The target is a bacterial OB-fold domain-containing protein.

Target sequence: MAKESVLTTDQGGFDGPKENDTLNTVEDVMNAEWLTDGMTVTIIGHITVSLGNEQYTFADDTGSMTIKIGPYVWDEQKVTPKDKVQIVGKIAKNDSSSAVIADSLKILSK

Starting nanobody, numbered sequentially along the chain: QLQLVESGGGLVQAGGSLRLSCTASGRPFRWGWFRQGPGKEREFVALILRISGETYYADSVKGRFTISRDNAKNTLYLQMNSLKSEDTAVYYCAAPVRNPVTRRSKTYWGKGTRVTVSS

This is the structural model for those sequences.
Amino acid sequence: MAKESVLTTDQGGFDGPKENDTLNTVEDVMNAEWLTDGMTVTIIGHITVSLGNEQYTFADDTGSMTIKIGPYVWDEQKVTPKDKVQIVGKIAKNDSSSAVIADSLKILSK
Amino acid sequence: QLQLVESGGGLVQAGGSLRLSCTASGRPFRWGWFRQGPGKEREFVALILRISGETYYADSVKGRFTISRDNAKNTLYLQMNSLKSEDTAVYYCAAPVRNPVTRRSKTYWGKGTRVTVSS
Repeated sequence: MAKESVLTTDQGGFDGPKENDTLNTVEDVMNAEWLTDGMTVTIIGHITVSLGNEQYTFADDTGSMTIKIGPYVWDEQKVTPKDKVQIVGKIAKNDSSSAVIADSLKILSK
Repeated sequence: QLQLVESGGGLVQAGGSLRLSCTASGRPFRWGWFRQGPGKEREFVALILRISGETYYADSVKGRFTISRDNAKNTLYLQMNSLKSEDTAVYYCAAPVRNPVTRRSKTYWGKGTRVTVSS
């Protein structure tokens, strides 16, 4: 079942991430207690290093992890390590190469 | 501090059904059930998300267990059908709570409710 959400408003003010059920930190993703493969997560942070093979280092205030970002997920967006991004993706920890496989990416601030 | 209280455990024959309940002192965003069988490590059973209502289940219980919640009563349920001897365990209600300053999470656990499935 697909879920649509609207994260912006015309009134100005805060234009950034809103809390939702799937929002997780890097530490949350790396902790096995709650998150199983295939579960949807939303992560907010920075893409810091390209590792090749569609893999990147993703970091937030709690740590860093390897994620997979396919070429169409970039959606023509140019992203630098200084850009804060929101990524929606799926847990893939049983895949030894990446913790999260990205489904979408949105720049929150440059 | 989040407090979680389970109830509804007991002795049931294989093939039978049982419904567990858990009440909370707060309104957790993620709320779920874990279990620990004799001589085994604690394992995930089921999870429900508050806003989206999405549910997730361990493979061993898919199709037999249903997690649900009643937000008005602040109560989490686990309906357990087609019970097997392998389902014998202490069942724990649990929820993670994020520290708003550090953004790190801590899982709060109930004391557990025992389910025994006799053959």

All structures and outcomes described here are computed predictions that have not been checked by experiment.

The first mutant carries the binder swap S52E and scores level with the starting design, which remains the parent sequence. Serine and glutamate both hydrogen-bond to target D21 through the backbone, which probably explains why the side chain matters little here.

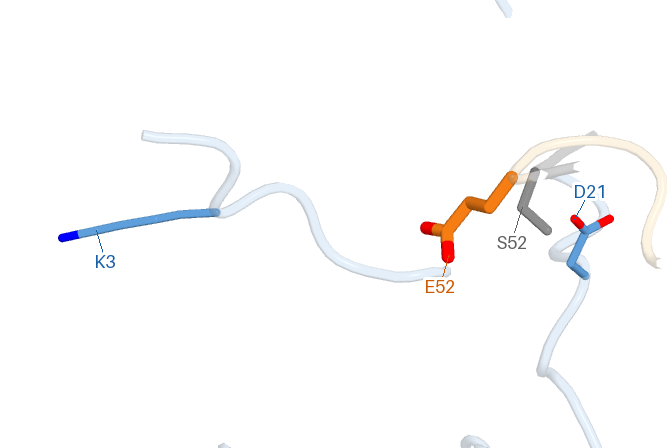
S52E near target K3 and D21, with the old side chain gray, the new one orange and target residues blue. Only one of the repeated predictions is pictured each time, with dashes for its possible hydrogen bonds; some don't hold up in repeat predictions, and the text doesn't count them.

Together, R30N and I51Y are predicted to impair binding. In the parent sequence, R30 hydrogen-bonds to the backbone of target D21, while I51 rests against that residue and bonds to it through its own backbone. The mutant cannot be placed reliably, and neither swap can be blamed alone.

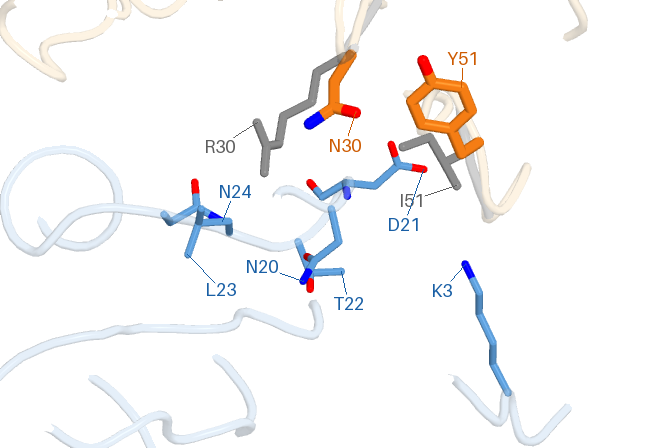
R30N and I51Y laid onto the parent's pose, near target N20, D21, T22, L23 and N24.

With Y56F and R104D, the modelled interface deteriorates. Binder Y56 originally lies against target M39, and R104 forms a salt bridge with target E27. The new pose is uncertain, but aspartate would plausibly turn that attraction into repulsion.

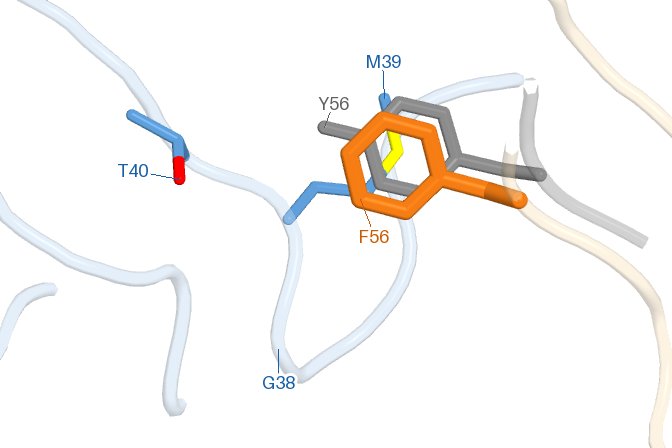
Y56F beside target G38, M39 and T40.

The mutant combining L49F and P96K scores above the parent sequence and takes its place. Where leucine touches only target D21, the larger phenylalanine also reaches T22 and M39. Lysine keeps proline's contact with target W34 and adds a salt bridge to D28. Elsewhere, binder R27 pairs with target E19 and binder R104 bonds to the backbone of target T62, while binder S105 loses its hydrogen bond to D28. Broader packing and complementary charge may both contribute.

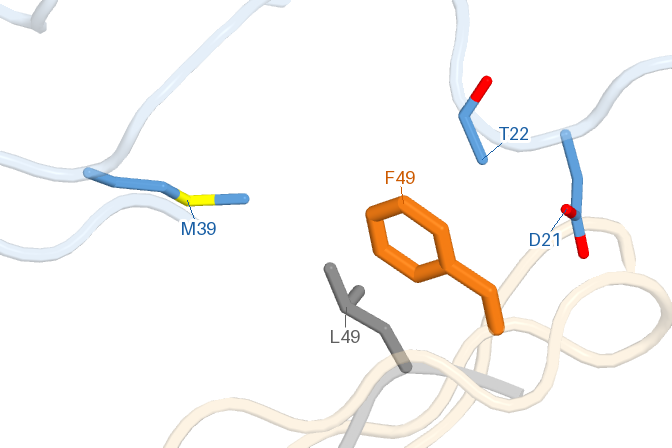
L49F with target D21, T22 and M39.

Y56F alone leaves predicted binding about the same and is not kept. Either ring lies against target M39, so the hydroxyl appears dispensable. This points to R104D as the likelier cause of the earlier setback, although the parent sequence has since changed.

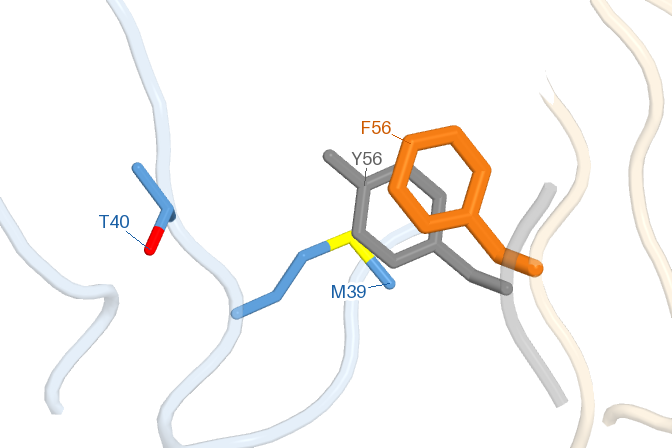
Y56F next to target M39 and T40.

S105R is predicted to impair binding severely. The serine hydrogen-bonds through its backbone to target E27, and the mutant has no dependable pose. Although arginine would complement the nearby acids, it may be too bulky for this position.

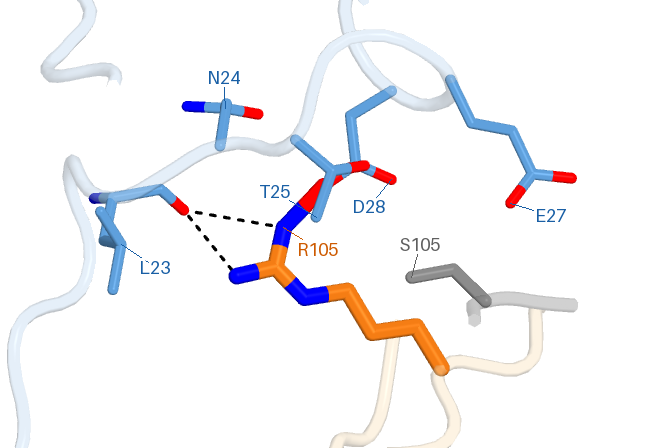
S105R among target L23, N24, T25, E27 and D28.

When I51E and T107N are made together, the modelled interface improves, and both swaps are carried forward. Position 51 keeps its backbone bond to target D21 but gives up packing against E19 and D21, and now puts a negative charge near E19. Position 107 still touches target W34 but no longer hydrogen-bonds to it, and binder R50 loses a salt bridge to target E19. These contacts do not explain the gain.

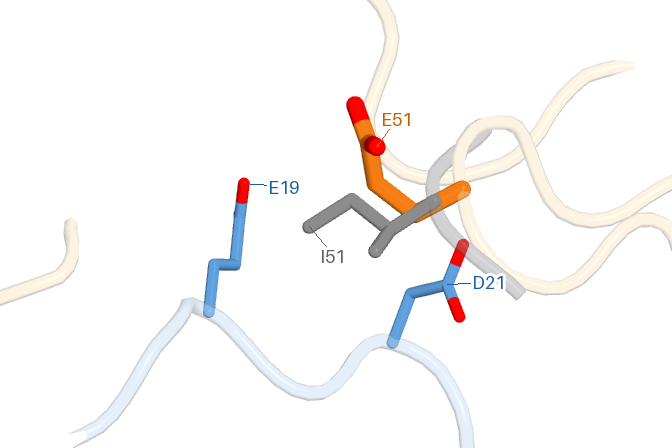
I51E alongside target E19 and D21.

R50Y is predicted to improve binding and joins the parent sequence. Tyrosine makes the same backbone hydrogen bond to target D21 as arginine. The benefit may be indirect, through a shift in the loop: binder E54 now touches target T22, and binder E51 no longer sits close to the like charge of target E19.

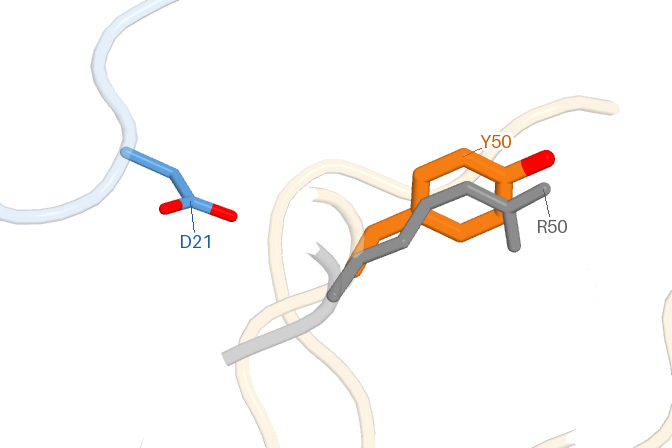
R50Y with target D21.

The L47I mutant scores on a par with the parent sequence, so leucine stays. Both side chains contact target W34, suggesting that either hydrophobic shape suits its indole ring.

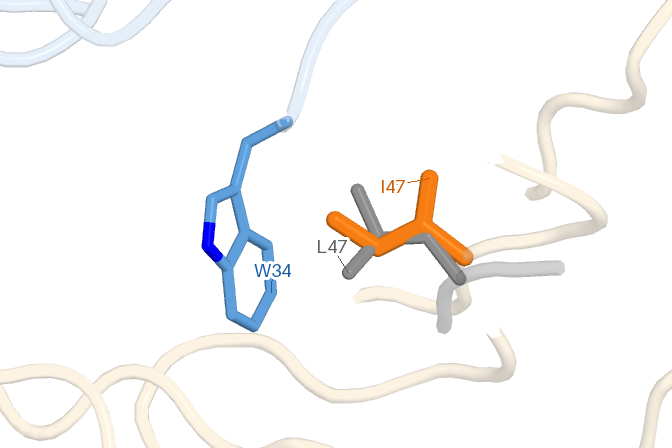
L47I beside target W34.

With R104A, the modelled interface deteriorates sharply. Arginine lies against target E27 and T62, forming a salt bridge with the former and a hydrogen bond to the backbone of the latter. Alanine only grazes E27. A need for a long, positive side chain would fit both this result and the earlier mutant containing R104D.

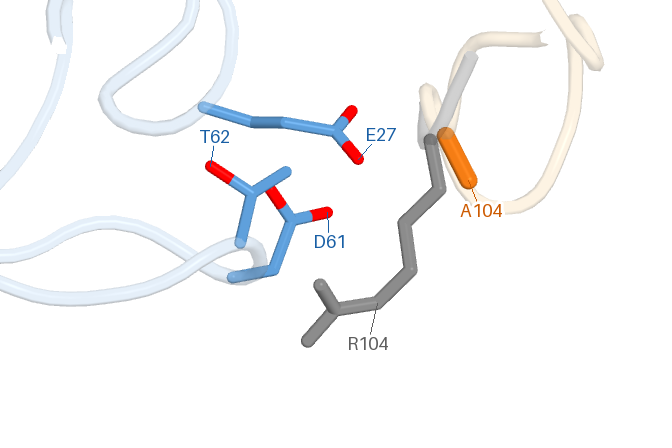
R104A near target E27, D61 and T62.

S52G scores far below the parent sequence. By this stage the serine bonds to target D21 through both backbone and side chain, whereas the glycine mutant cannot be positioned with confidence. Because glutamate is tolerated in the starting design, added backbone flexibility may matter more than loss of the hydroxyl.

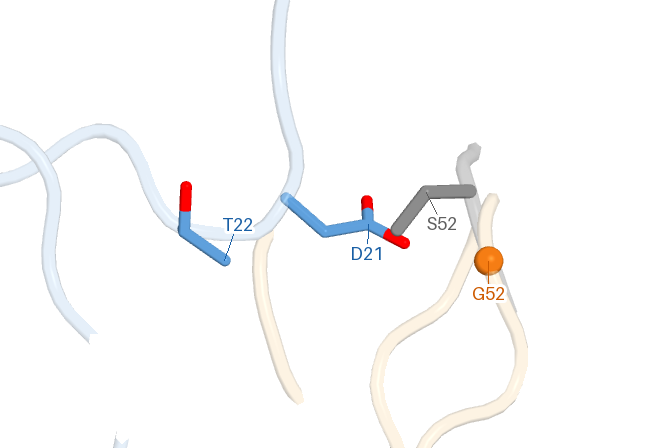
S52G next to target D21 and T22.

Pairing F49Y with K96E is predicted to impair binding greatly. In the parent sequence, F49 covers target D21 and T22, while K96 hydrogen-bonds to target N31 and leans on W34. No reliable pose emerges. Reversing a charge near an acidic surface is a plausible cause, but the added tyrosine hydroxyl could also contribute.

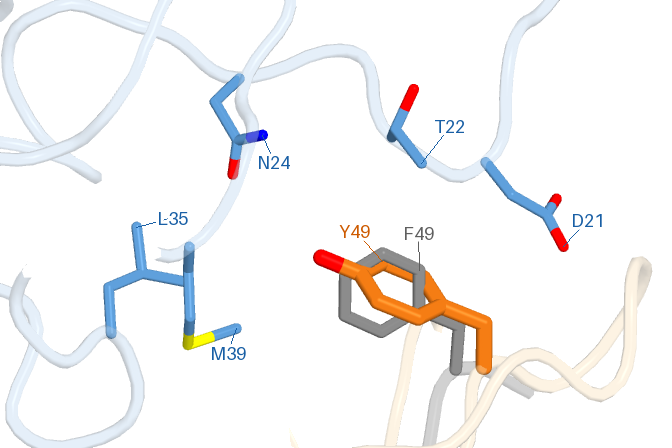
F49Y amid target D21, T22, N24, L35 and M39.

The modelled interface deteriorates markedly with F29G. Phenylalanine rests on target E19 and D21, whereas glycine makes no lasting contact. Binder R27 also loses its salt bridge to E19, binder F49 its contact with T22, and binder Y50 its backbone bond to D21. New contacts from binder R30, K96 and R98 to target W34, D28 and E19, respectively, do not compensate, suggesting that the ring holds its neighbours in register.

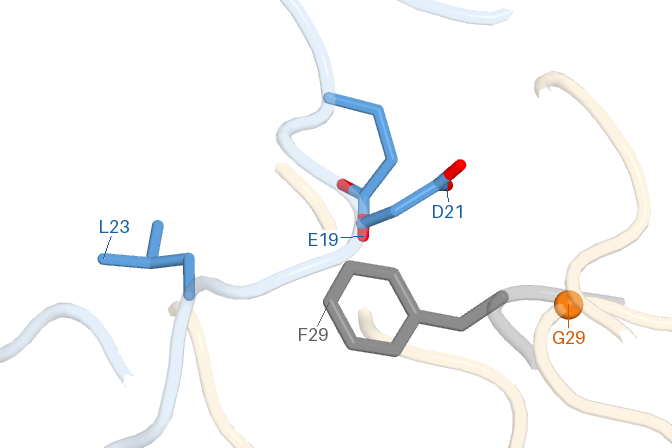
F29G with target E19, D21 and L23.

A mutant bearing R27P and S105A scores far below the parent sequence, where R27 forms a salt bridge with target E19 and the S105 backbone bonds to target E27. Proline removes the charge and restricts the loop, while alanine could in principle keep a backbone bond. The pose is unresolved, however, and the two effects cannot be separated.

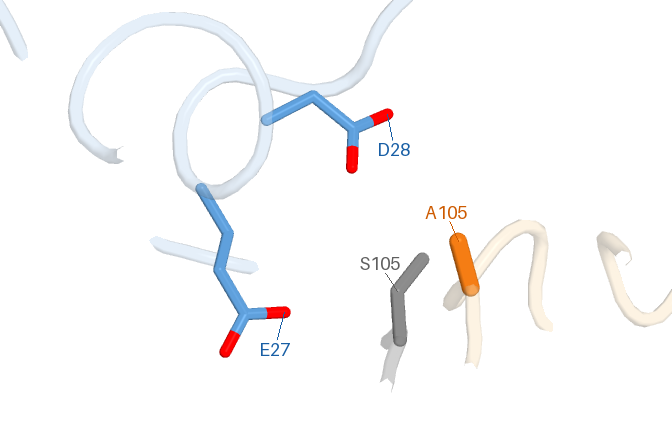
S105A beside target E27 and D28.

R30Y is predicted to impair binding substantially. Arginine hydrogen-bonds to the backbone of target D21 and L23, but tyrosine settles against W34 instead. Binder F29 and L47 lose their contacts with target E19 and W34, respectively, and binder Y50 loses its bond to D21. Aromatic packing seems a poor substitute for arginine's grip on the target backbone.

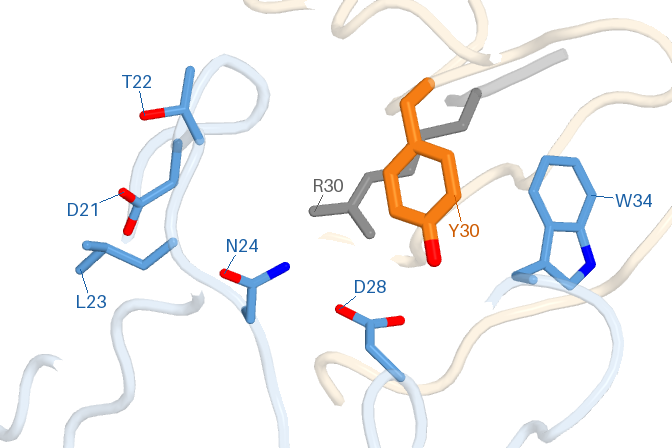
R30Y among target D21, T22, L23, N24, D28 and W34.

Combining F29I with S52G makes the modelled interface deteriorate severely. The swaps remove the ring lying on target E19 and D21 and the hydroxyl bonded to D21, and the new contacts are uncertain. S52G is already very damaging alone, so this says little about isoleucine at position 29.

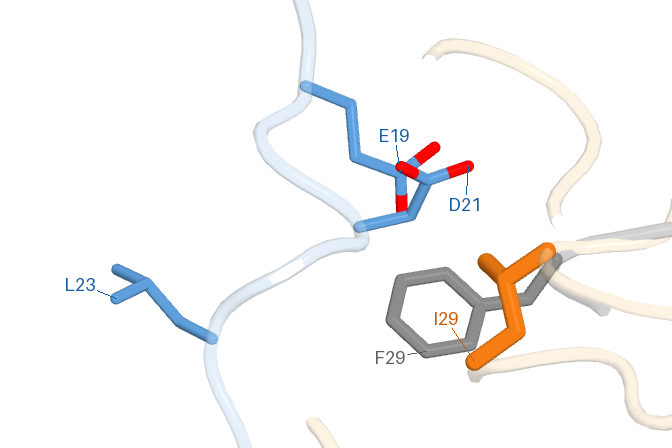
F29I laid onto the parent's pose, near target E19, D21 and L23.

F49N with R98S scores far below the parent sequence. A small polar side chain replaces the ring over target D21 and T22, and serine cannot reproduce arginine's salt bridge to target D28. Either loss could explain why the mutant finds no convincing pose.

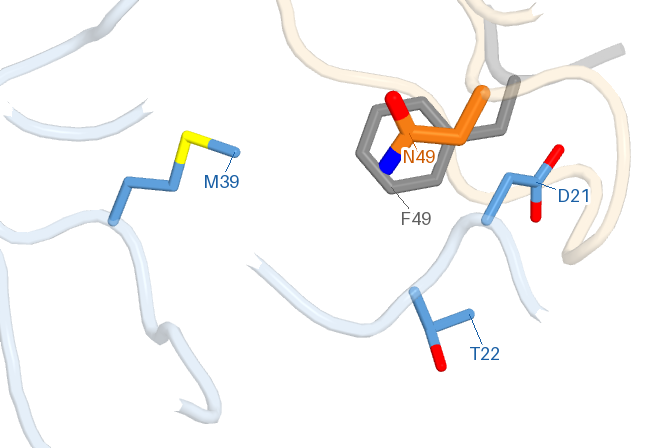
F49N laid onto the parent's pose, near target D21, T22 and M39.

W31F and F49D together are predicted to impair binding heavily. Binder W31 only brushes target W34, though it may support the nanobody's own structure. Aspartate at position 49 would replace aromatic packing with a negative charge beside target D21. With no trustworthy pose and neither swap tested alone, both explanations remain open.

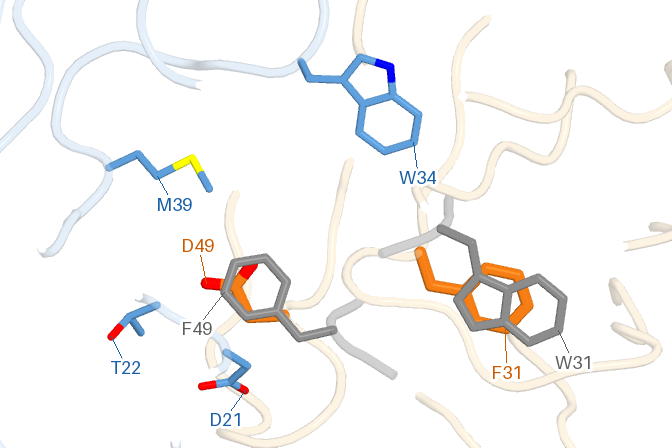
W31F and F49D with target D21, T22, W34 and M39.

The best design overall carries L49F, R50Y, I51E, P96K and T107N. It scores far above the starting nanobody, and its interface is predicted with confidence.

Final sequence: QLQLVESGGGLVQAGGSLRLSCTASGRPFRWGWFRQGPGKEREFVALIFYESGETYYADSVKGRFTISRDNAKNTLYLQMNSLKSEDTAVYYCAAKVRNPVTRRSKNYWGKGTRVTVSS

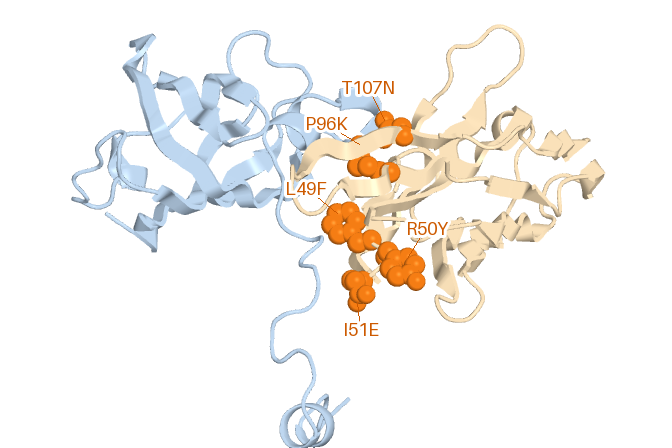
The final complex, with the target pale blue, the binder pale orange and side chains that differ from the start as orange spheres.

The predictions favor a binder that meets this target's acidic surface with long, positive side chains. Binder R27, R42, R98 and R104 pair with target E19, E33, D28 and E27, respectively, and binder R103 pairs with target D60 and D61. Of these, R104 has the most direct support. Around target D21, the favored binder has arginine at 30 to bond to the target backbone, phenylalanines at 29 and 49 for packing, and backbone hydrogen bonds from 50 to 52, with tyrosine preferred over arginine at 50.

Target W34 is the other focus of the modelled interface, contacted by binder F34, L47, A94, K96 and N107, with the last two also hydrogen-bonding to target N31. Conservative hydrophobic swaps are tolerated at binder positions 47 and 56. The predictions argue against glycine at 29 or 52, tyrosine at 30, alanine at 104 and arginine at 105. Acidic residues at 49, 96 or 104 also look unfavorable, although that evidence comes only from paired swaps.